# Editing a nanobody against a Bacillales amidase

The starting design is a 121-residue nanobody (VHH), modelled with its CDR2 and CDR3 loops against a Bacillales N-acetylmuramoyl-L-alanine amidase, an enzyme that cleaves bacterial cell wall peptidoglycan. The target sequence may cover only one domain.

Target: MVAITEDFIPISNTNRPGTVLAPTHVTVHETANTDVGADAAMHADYVKGQDAQDRQVSWHYTVDDETIIQHLPNDEIGWHAGSEGNDQSVGIELCVNQNGNFAQTRAQAVELIQMLMSDLNVSLENVVTH

Starting nanobody: QVQLQESGGGLVQAGGSLRLSCAASGTIVRDRIMGWYRQAPGKEREFVAAINSGGGTNYADSVKGRFTISRDNAKNTVYLQMNSLKPEDTAVYYCAVDEREYPGPGPYDYWGQGTQVTVSS

This is the structural model for those sequences.
């Protein structure tokens, strides 16, 4: 059982295009930010901020060792991969902050991925990593 | 390793046009977030334009409709076409690349050395 906190990017923000996504894939990324405190909450703040809007970057979920935060609905496009990946997948970011327990982060990510596979009818072969 | 080389700057009269180039080596520009920033003397570096991982573009309000960012994957180069130039556009222009395939706070990973653009009245 996985608990998800919704904290959506405001509709008016330019990194939330509102274009419809019919997901066939799940793409898994790592944040690669090892700083202390670079957890899901910090990334939720970042993705709502000006730099994420300037760069036109967004994704659906961030996972750390304590929380899972959803930034976009599963039926809206995020800009987290190349053109093809964006048009077909829900994007998940795994936190790698030094003060986090990555084994626990991975355990939470597995539960989230299994839920998404079931809810979106996505097979394991269409769960891709980067 | 990764190098970004800007070119195409120079002196131009107001109302004129310039095209800046940012040639990349040690990385590929396809699917990367690439940006143009500028810095005038005595001012902080400011956002000008970006092209995202999916090819979408964004512009600062002060340049919308006049500047266009584009990318040529075959030449591994990003461009900034600048039309209807104003003296206020005078600055050093820097290109930047975000090598991280993942979103997050912080600066772009690599920056070019910059190219001077001077717009005379």

Numbering runs sequentially along each chain and follows no antibody scheme. All structures and effects on binding here come from a prediction model, not from laboratory tests.

Much of the nanobody gathers around the target's Gln53 to Val57 stretch, where a helix gives way to a loop. The target's Arg55 forms a salt bridge with the binder's Asp98, hydrogen bonds to the Gly106 backbone and lies against Ile33 and Tyr108. From CDR2, Asn52, Ser53 and Asn58 hydrogen bond to the target's backbone, while framework Phe47 rests on its Asp54. In CDR3, Glu101 meets the target's His130, Pro103 its Val57, Trp59 and Glu93, and Pro105 its His43 and Tyr46.

Each mutant is built on and compared with the reference, meaning the best design so far.

## 1. P105E

Per the model, P105E probably lowers affinity for the target. The proline in CDR3 sits against the target's His43 and Tyr46. Glutamate keeps Tyr46 but trades His43 for Met42. Meanwhile the binder's Ser53 gains a hydrogen bond to the target's Gly82 backbone, and Asn58 loses its bond to Asp54. A compact, rigid ring seems to suit this aromatic surface better than a flexible acid.

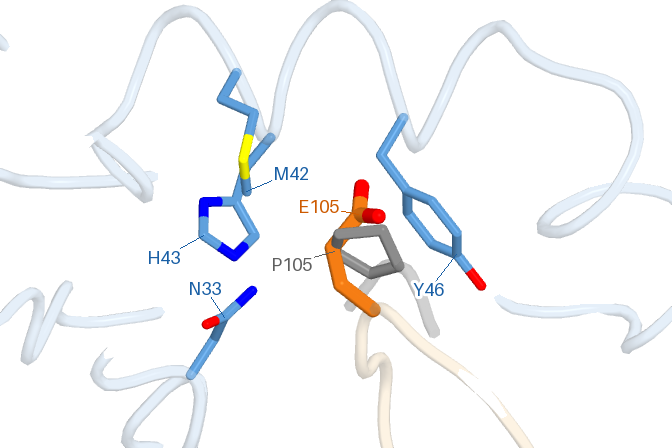
P105E near the target's Met42, His43 and Tyr46, with the old side chain gray, the new one orange and target residues blue. Only one of the repeated predictions is pictured each time, with dashes for its possible hydrogen bonds; the discussion ignores those that don't recur across predictions.

## 2. I33R

All told, the I33R variant is predicted to bind far more weakly. Ile33 in CDR1 gives the target's Arg55 and Val57 a nonpolar surface to lean on. With arginine, the model cannot place the binder reliably, so there are no new contacts to read. A long, positive side chain beside Arg55 is a plausible cause.

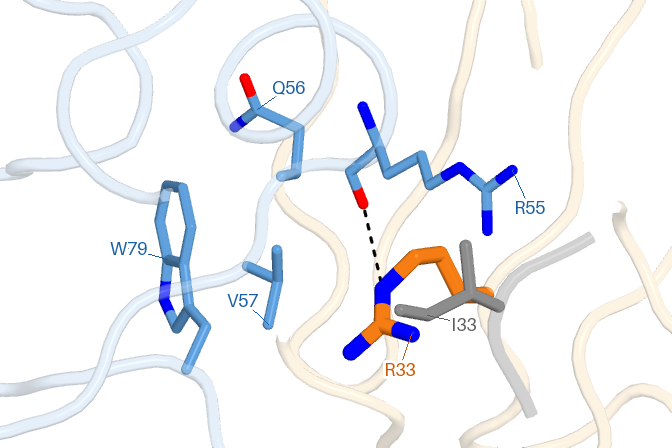
I33R with the target's Arg55, Gln56, Val57 and Trp79.

## 3. P103G

After P103G, the binder is expected to hold the target more tightly than the reference does. This CDR3 proline touches the target's Val57, Trp59 and Glu93, whereas glycine makes no consistent contact. The benefit is therefore probably indirect: a smaller, more flexible residue may let its neighbours settle better. P103G is carried forward.

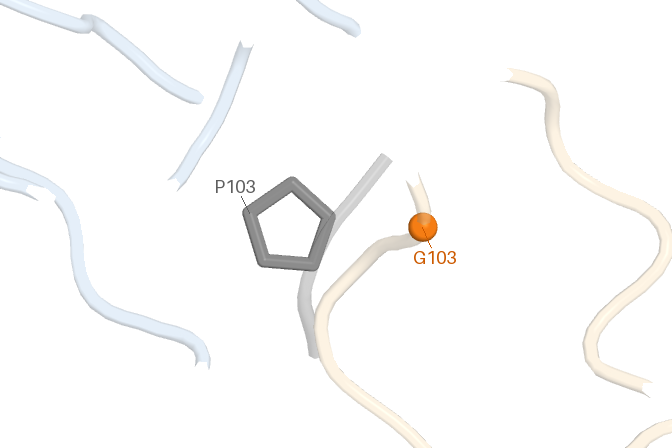
P103G, with the old binder laid onto the new pose and no target residue close enough to draw.

## 4. D98W

Against the reference, D98W loses on predicted affinity. Tryptophan at this CDR3 position reaches the target's Tyr46, Arg55 and Val57, but gives up aspartate's salt bridge to Arg55. The binder's Glu101 gains a hydrogen bond to His130, while Tyr102 leaves the target's Gly82, Pro105 leaves Trp59, and Gly104 loses its backbone bond to Arg55. The added surface apparently cannot repay the lost charge pair and the disturbed loop.

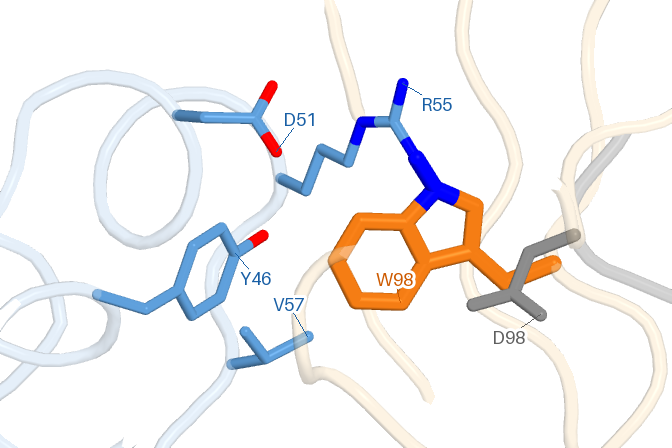
D98W among the target's Tyr46, Asp51, Arg55 and Val57.

## 5. S53G

The model suggests that S53G boosts affinity. In the reference, Ser53 of CDR2 only grazes the target's Gly82, and glycine similarly brushes Ala81 and Gly82. So small a contact change does not explain the gain, though glycine may ease the CDR2 turn. S53G joins the reference.

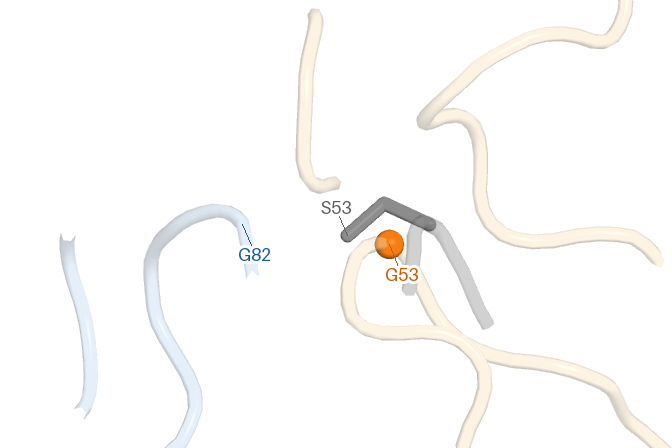
S53G beside the target's Gly82.

## 6. T57N

Overall, the T57N variant binds no differently in the prediction. Either side chain at this CDR2 position only skims the target's Gln56. Elsewhere, the binder's Asn52 lets go of Gln56, and Arg100 swaps a hydrogen bond to the target's Thr31 backbone for contact with His29. These shifts bring no net benefit, and Thr57 stays.

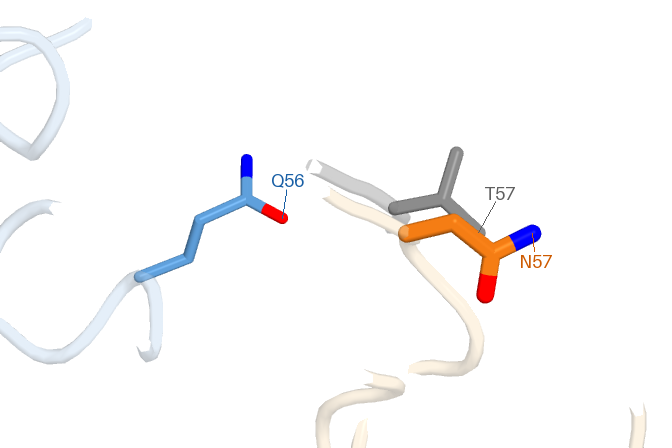
T57N next to the target's Gln56.

## 7. N58D

After N58D, the modelled grip on the target is much looser than the reference's. Asn58 in CDR2 hydrogen bonds to the backbone of the target's Gln53 and Asp54. Aspartate still touches Gln56, but it has no amide NH2 to donate and puts a negative charge near Asp54. Lost bonding and repulsion probably act together. Farther off, the binder's Arg100 loses its bond to Thr31, and Pro105 its contact with Glu93.

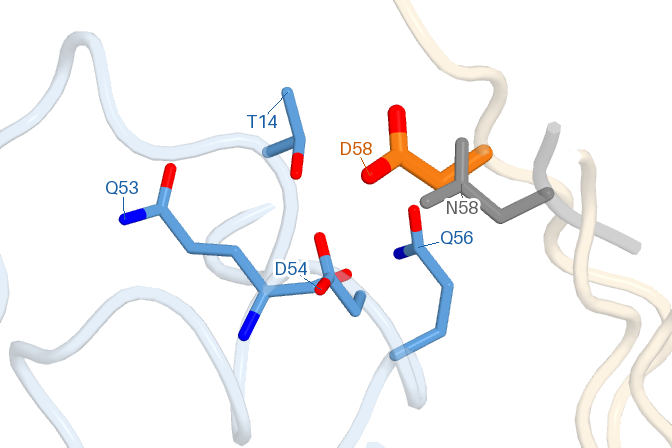
N58D with the target's Gln53, Asp54 and Gln56.

## 8. A50N/N58H

A50N/N58H loses heavily to the reference on computed affinity. Both edits are in CDR2, where Ala50 lies at the fringe of the target's Asp54 and Arg55, and Asn58 bonds to the backbone alongside. No trustworthy pose emerges for the mutant. Larger side chains may crowd this stretch, but neither edit can be blamed alone.

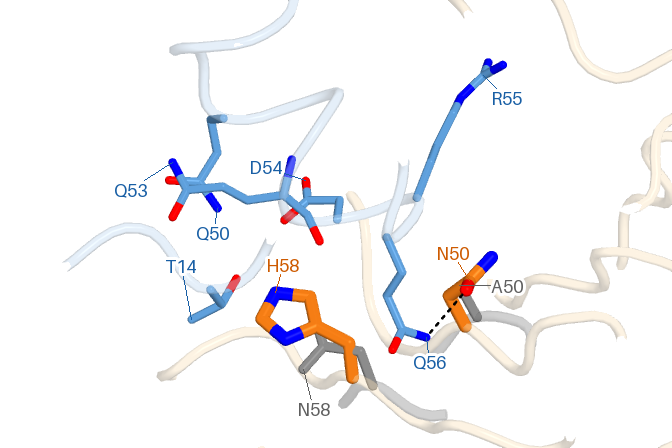
A50N/N58H near the target's Gln53, Asp54, Arg55 and Gln56.

## 9. G56L

According to the model, G56L probably raises affinity. The binder's Gly56 in CDR2 has no lasting contact with the target. Leucine lies against the target's Trp79, and its backbone hydrogen bonds to the target's Gln56. Covering an aromatic ring with a nonpolar side chain is a likely source of the gain. G56L is kept.

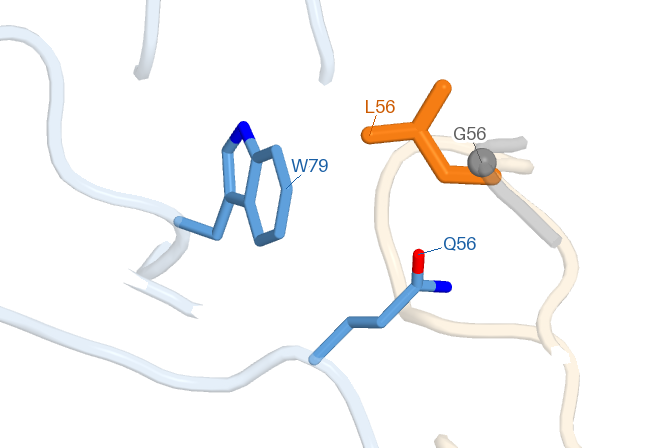
G56L with the target's Gln56 and Trp79.

## 10. G104Q

On balance, the G104Q variant is predicted to bind more weakly. Gly104 in CDR3 hydrogen bonds through its backbone to the target's Arg55, and glutamine does the same, so the contacts do not account for the drop. The loop may need glycine's small size or its wider range of backbone angles.

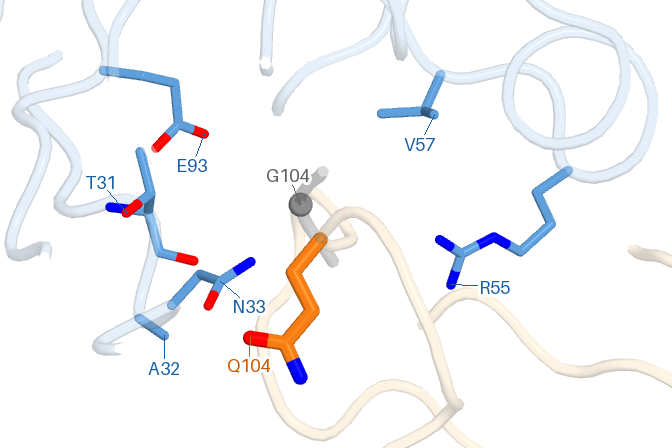
G104Q near the target's Thr31, Arg55, Val57 and Glu93.

## 11. G106A

With G106A, the binder is expected to hold on about as tightly as the reference. The backbone hydrogen bond from this CDR3 position to the target's Arg55 survives. There seems to be room for a methyl group but no reward for it, and the edit is not kept.

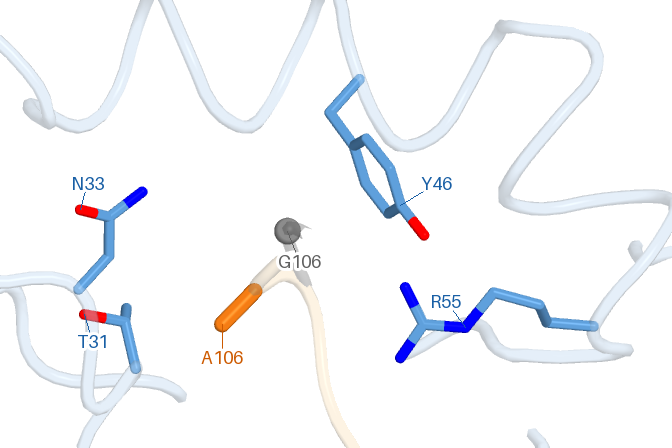
G106A near the target's Asn33, Tyr46 and Arg55.

## 12. Y102A

Against the reference, Y102A ties on predicted affinity. The CDR3 tyrosine covers the target's Ala81, Gly82 and His130. Alanine instead sits by His29 and His80, with a main-chain hydrogen bond to His80. The binder's Glu101 gains a bond to His130 and Gly104 one to Tyr46, while Arg100 loses its bond to Thr31 and Pro105 trades Thr31 and Trp59 for Met42. The rearranged loop appears to make up for the missing ring, and the reference stands.

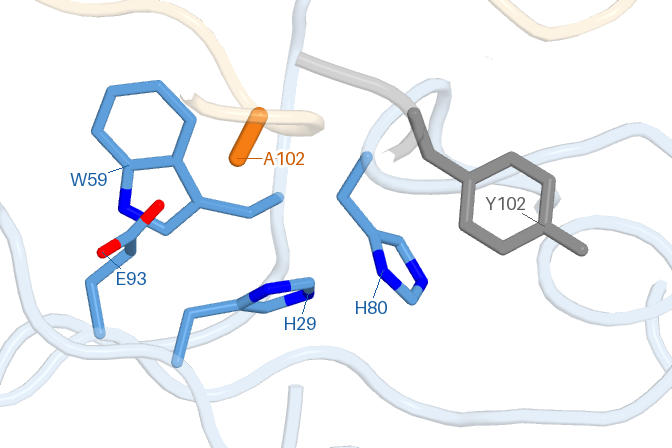
Y102A with the target's His29, Trp59, His80 and Glu93, the old binder laid onto the new pose.

## 13. G104D

Per the model, G104D likely reduces affinity. Glycine's backbone bond to the target's Arg55 disappears. Aspartate touches the target's Thr31, which the binder's Pro105 now leaves, and brings a negative charge close to Glu93. Repulsion may contribute, but neutral glutamine also fared worse, so the shared problem is probably the loss of glycine.

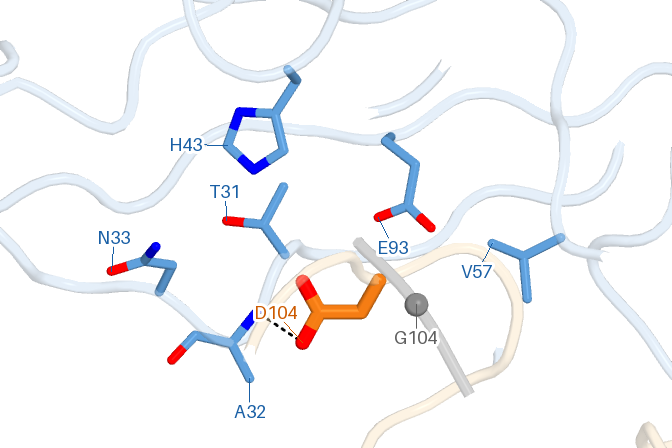
G104D near the target's Thr31, His43, Val57 and Glu93.

## 14. N52L/Y102L

Taken together, N52L/Y102L gives far weaker predicted binding. In the reference, Asn52 of CDR2 rests on the target's Gln56 and bonds to its backbone, while Tyr102 covers Ala81, Gly82 and His130. The model finds no dependable placement for the double leucine. Since Y102A was tolerated and leucine's side chain cannot hydrogen bond, N52L is the natural suspect, but neither edit is tested alone.

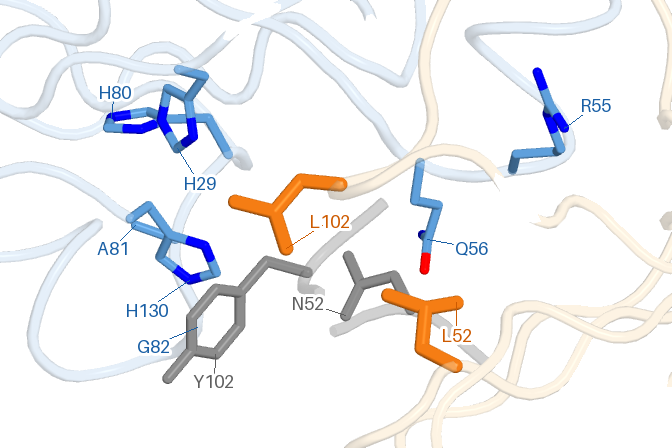
N52L/Y102L with the target's Gln56, Ala81, Gly82 and His130.

## 15. M34A/G106S

After M34A/G106S, the binder is predicted to hold on more tightly than the reference. Position 34 in CDR1 makes no regular target contact before or after, and Ser106 keeps glycine's backbone bond to the target's Arg55. The binder's Pro107 takes over from Pro105 against the target's Tyr46. Arg100 gains contact with His29 but loses its bond to Thr31, and Asn58 loses its bond to Gln53. A subtle reseating of the loops may be responsible, though the credit cannot be divided. Both edits are carried forward.

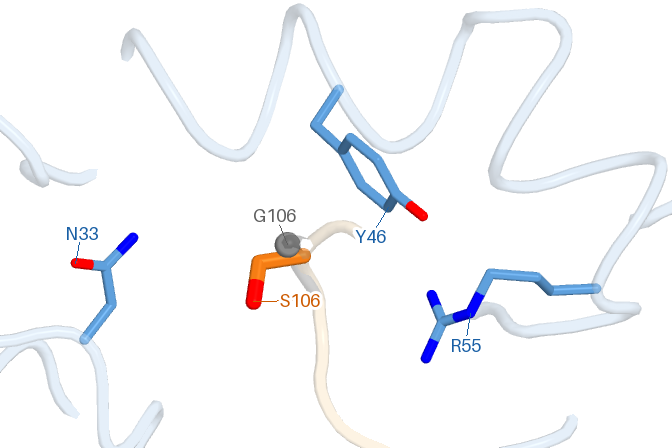
G106S, part of M34A/G106S, near the target's Asn33, Tyr46 and Arg55.

## 16. G103K

Against the reference, G103K loses badly on modelled affinity. Glycine only brushes the target's Arg55. Lysine reaches Thr31, Val57, Trp59 and Glu93, with a salt bridge to Glu93 and backbone hydrogen bonds to Thr31 and His43. However, the binder shifts: its Tyr102 picks up the target's Ala32 and Asn33, and Arg100 loses His29, the Glu30 backbone and its own salt bridge to Glu93. Lysine seems to displace an existing network. As with proline, filling this position costs more than the contacts return.

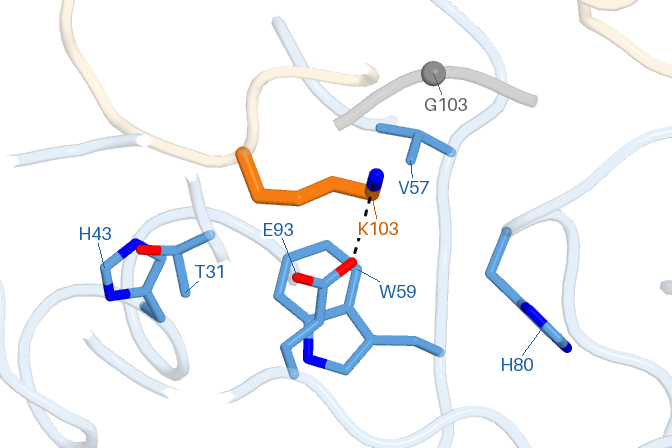
G103K with the target's Thr31, His43, Val57, Trp59 and Glu93, the old binder laid onto the new pose.

## 17. G104W

The model indicates that G104W sharply lowers affinity. Tryptophan finds the target's Tyr46, but the backbone bond to Arg55 is gone and the binder changes position. Its Arg100 parts from the target's His29 and Glu93, and Tyr102 from His130. The bulkiest replacement for Gly104 fares worst, which fits a loop with little room here.

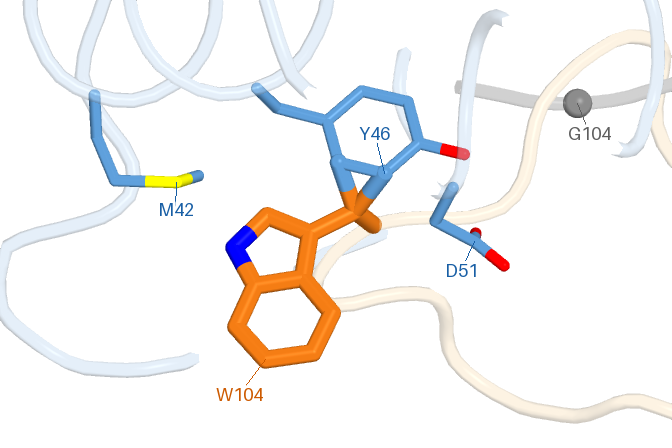
G104W with the target's Met42, Tyr46 and Asp51, the old binder laid onto the new pose.

## 18. P105H

All told, the P105H variant is computed to bind much more weakly. In this reference, Pro105 nestles among the target's Thr31, His43, Trp59 and Glu93, whereas histidine manages only a glancing contact with Tyr46. The binder's Gly104 also loses its bond to Arg55, and Pro107 leaves Tyr46. With glutamate also unfavorable, proline probably supplies both a close fit and the shape of the loop.

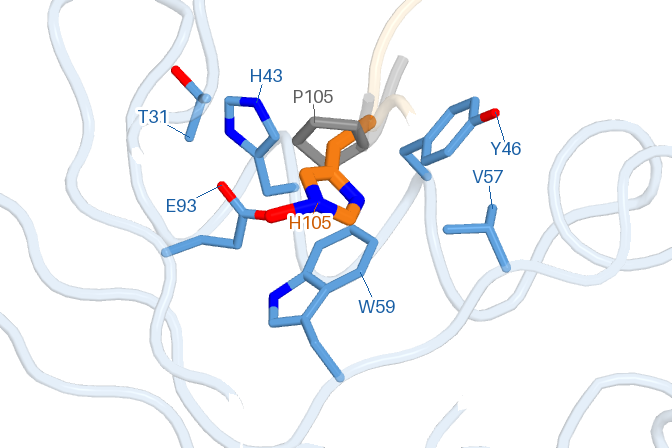
P105H near the target's Thr31, His43, Tyr46, Trp59 and Glu93.

## The resulting design and what the target wants

The best design is M34A/S53G/G56L/P103G/G106S. Its predicted binding is far better than the start's, and the model is confident about the interface.

Final nanobody: QVQLQESGGGLVQAGGSLRLSCAASGTIVRDRIAGWYRQAPGKEREFVAAINGGGLTNYADSVKGRFTISRDNAKNTVYLQMNSLKPEDTAVYYCAVDEREYGGPSPYDYWGQGTQVTVSS

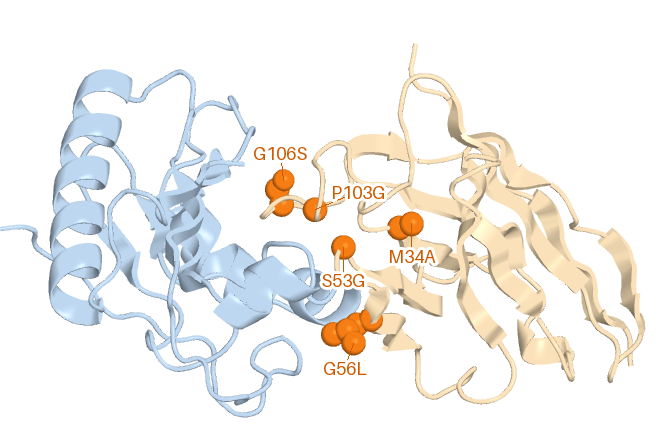
The whole final complex, with the target pale blue, the binder pale orange and side chains that differ from the start as orange spheres.

The predictions favor a binder that surrounds the target's Arg55, with acidic Asp98 pairing the charge, Ile33 and Tyr108 alongside, and the backbones of Gly104 and Ser106 hydrogen bonding to it. In CDR2 they favor neutral amides, Asn52 and Asn58, against the backbone of the target's Gln56 and Asp54, with the clearer evidence for Asn58. Nonpolar Leu56 suits the target's Trp79, and glycine does better than serine at binder position 53.

In CDR3, the favored pattern is glycine at 103 and 104, then Pro105 against the target's His43 and Trp59. Arg100 pairs with the target's Glu93, and its loss of that partner accompanies large predicted drops, although it is never edited itself. Binder positions 57, 102 and 106 each tolerate at least one alternative.

The predictions argue against positive charge at binder position 33, acids near the target's Asp54 or Glu93, trading Asp98 for bulk, and replacing any of Gly103, Gly104 or Pro105. Extra contacts appear to help on this target only when the rest of the interface stays in place.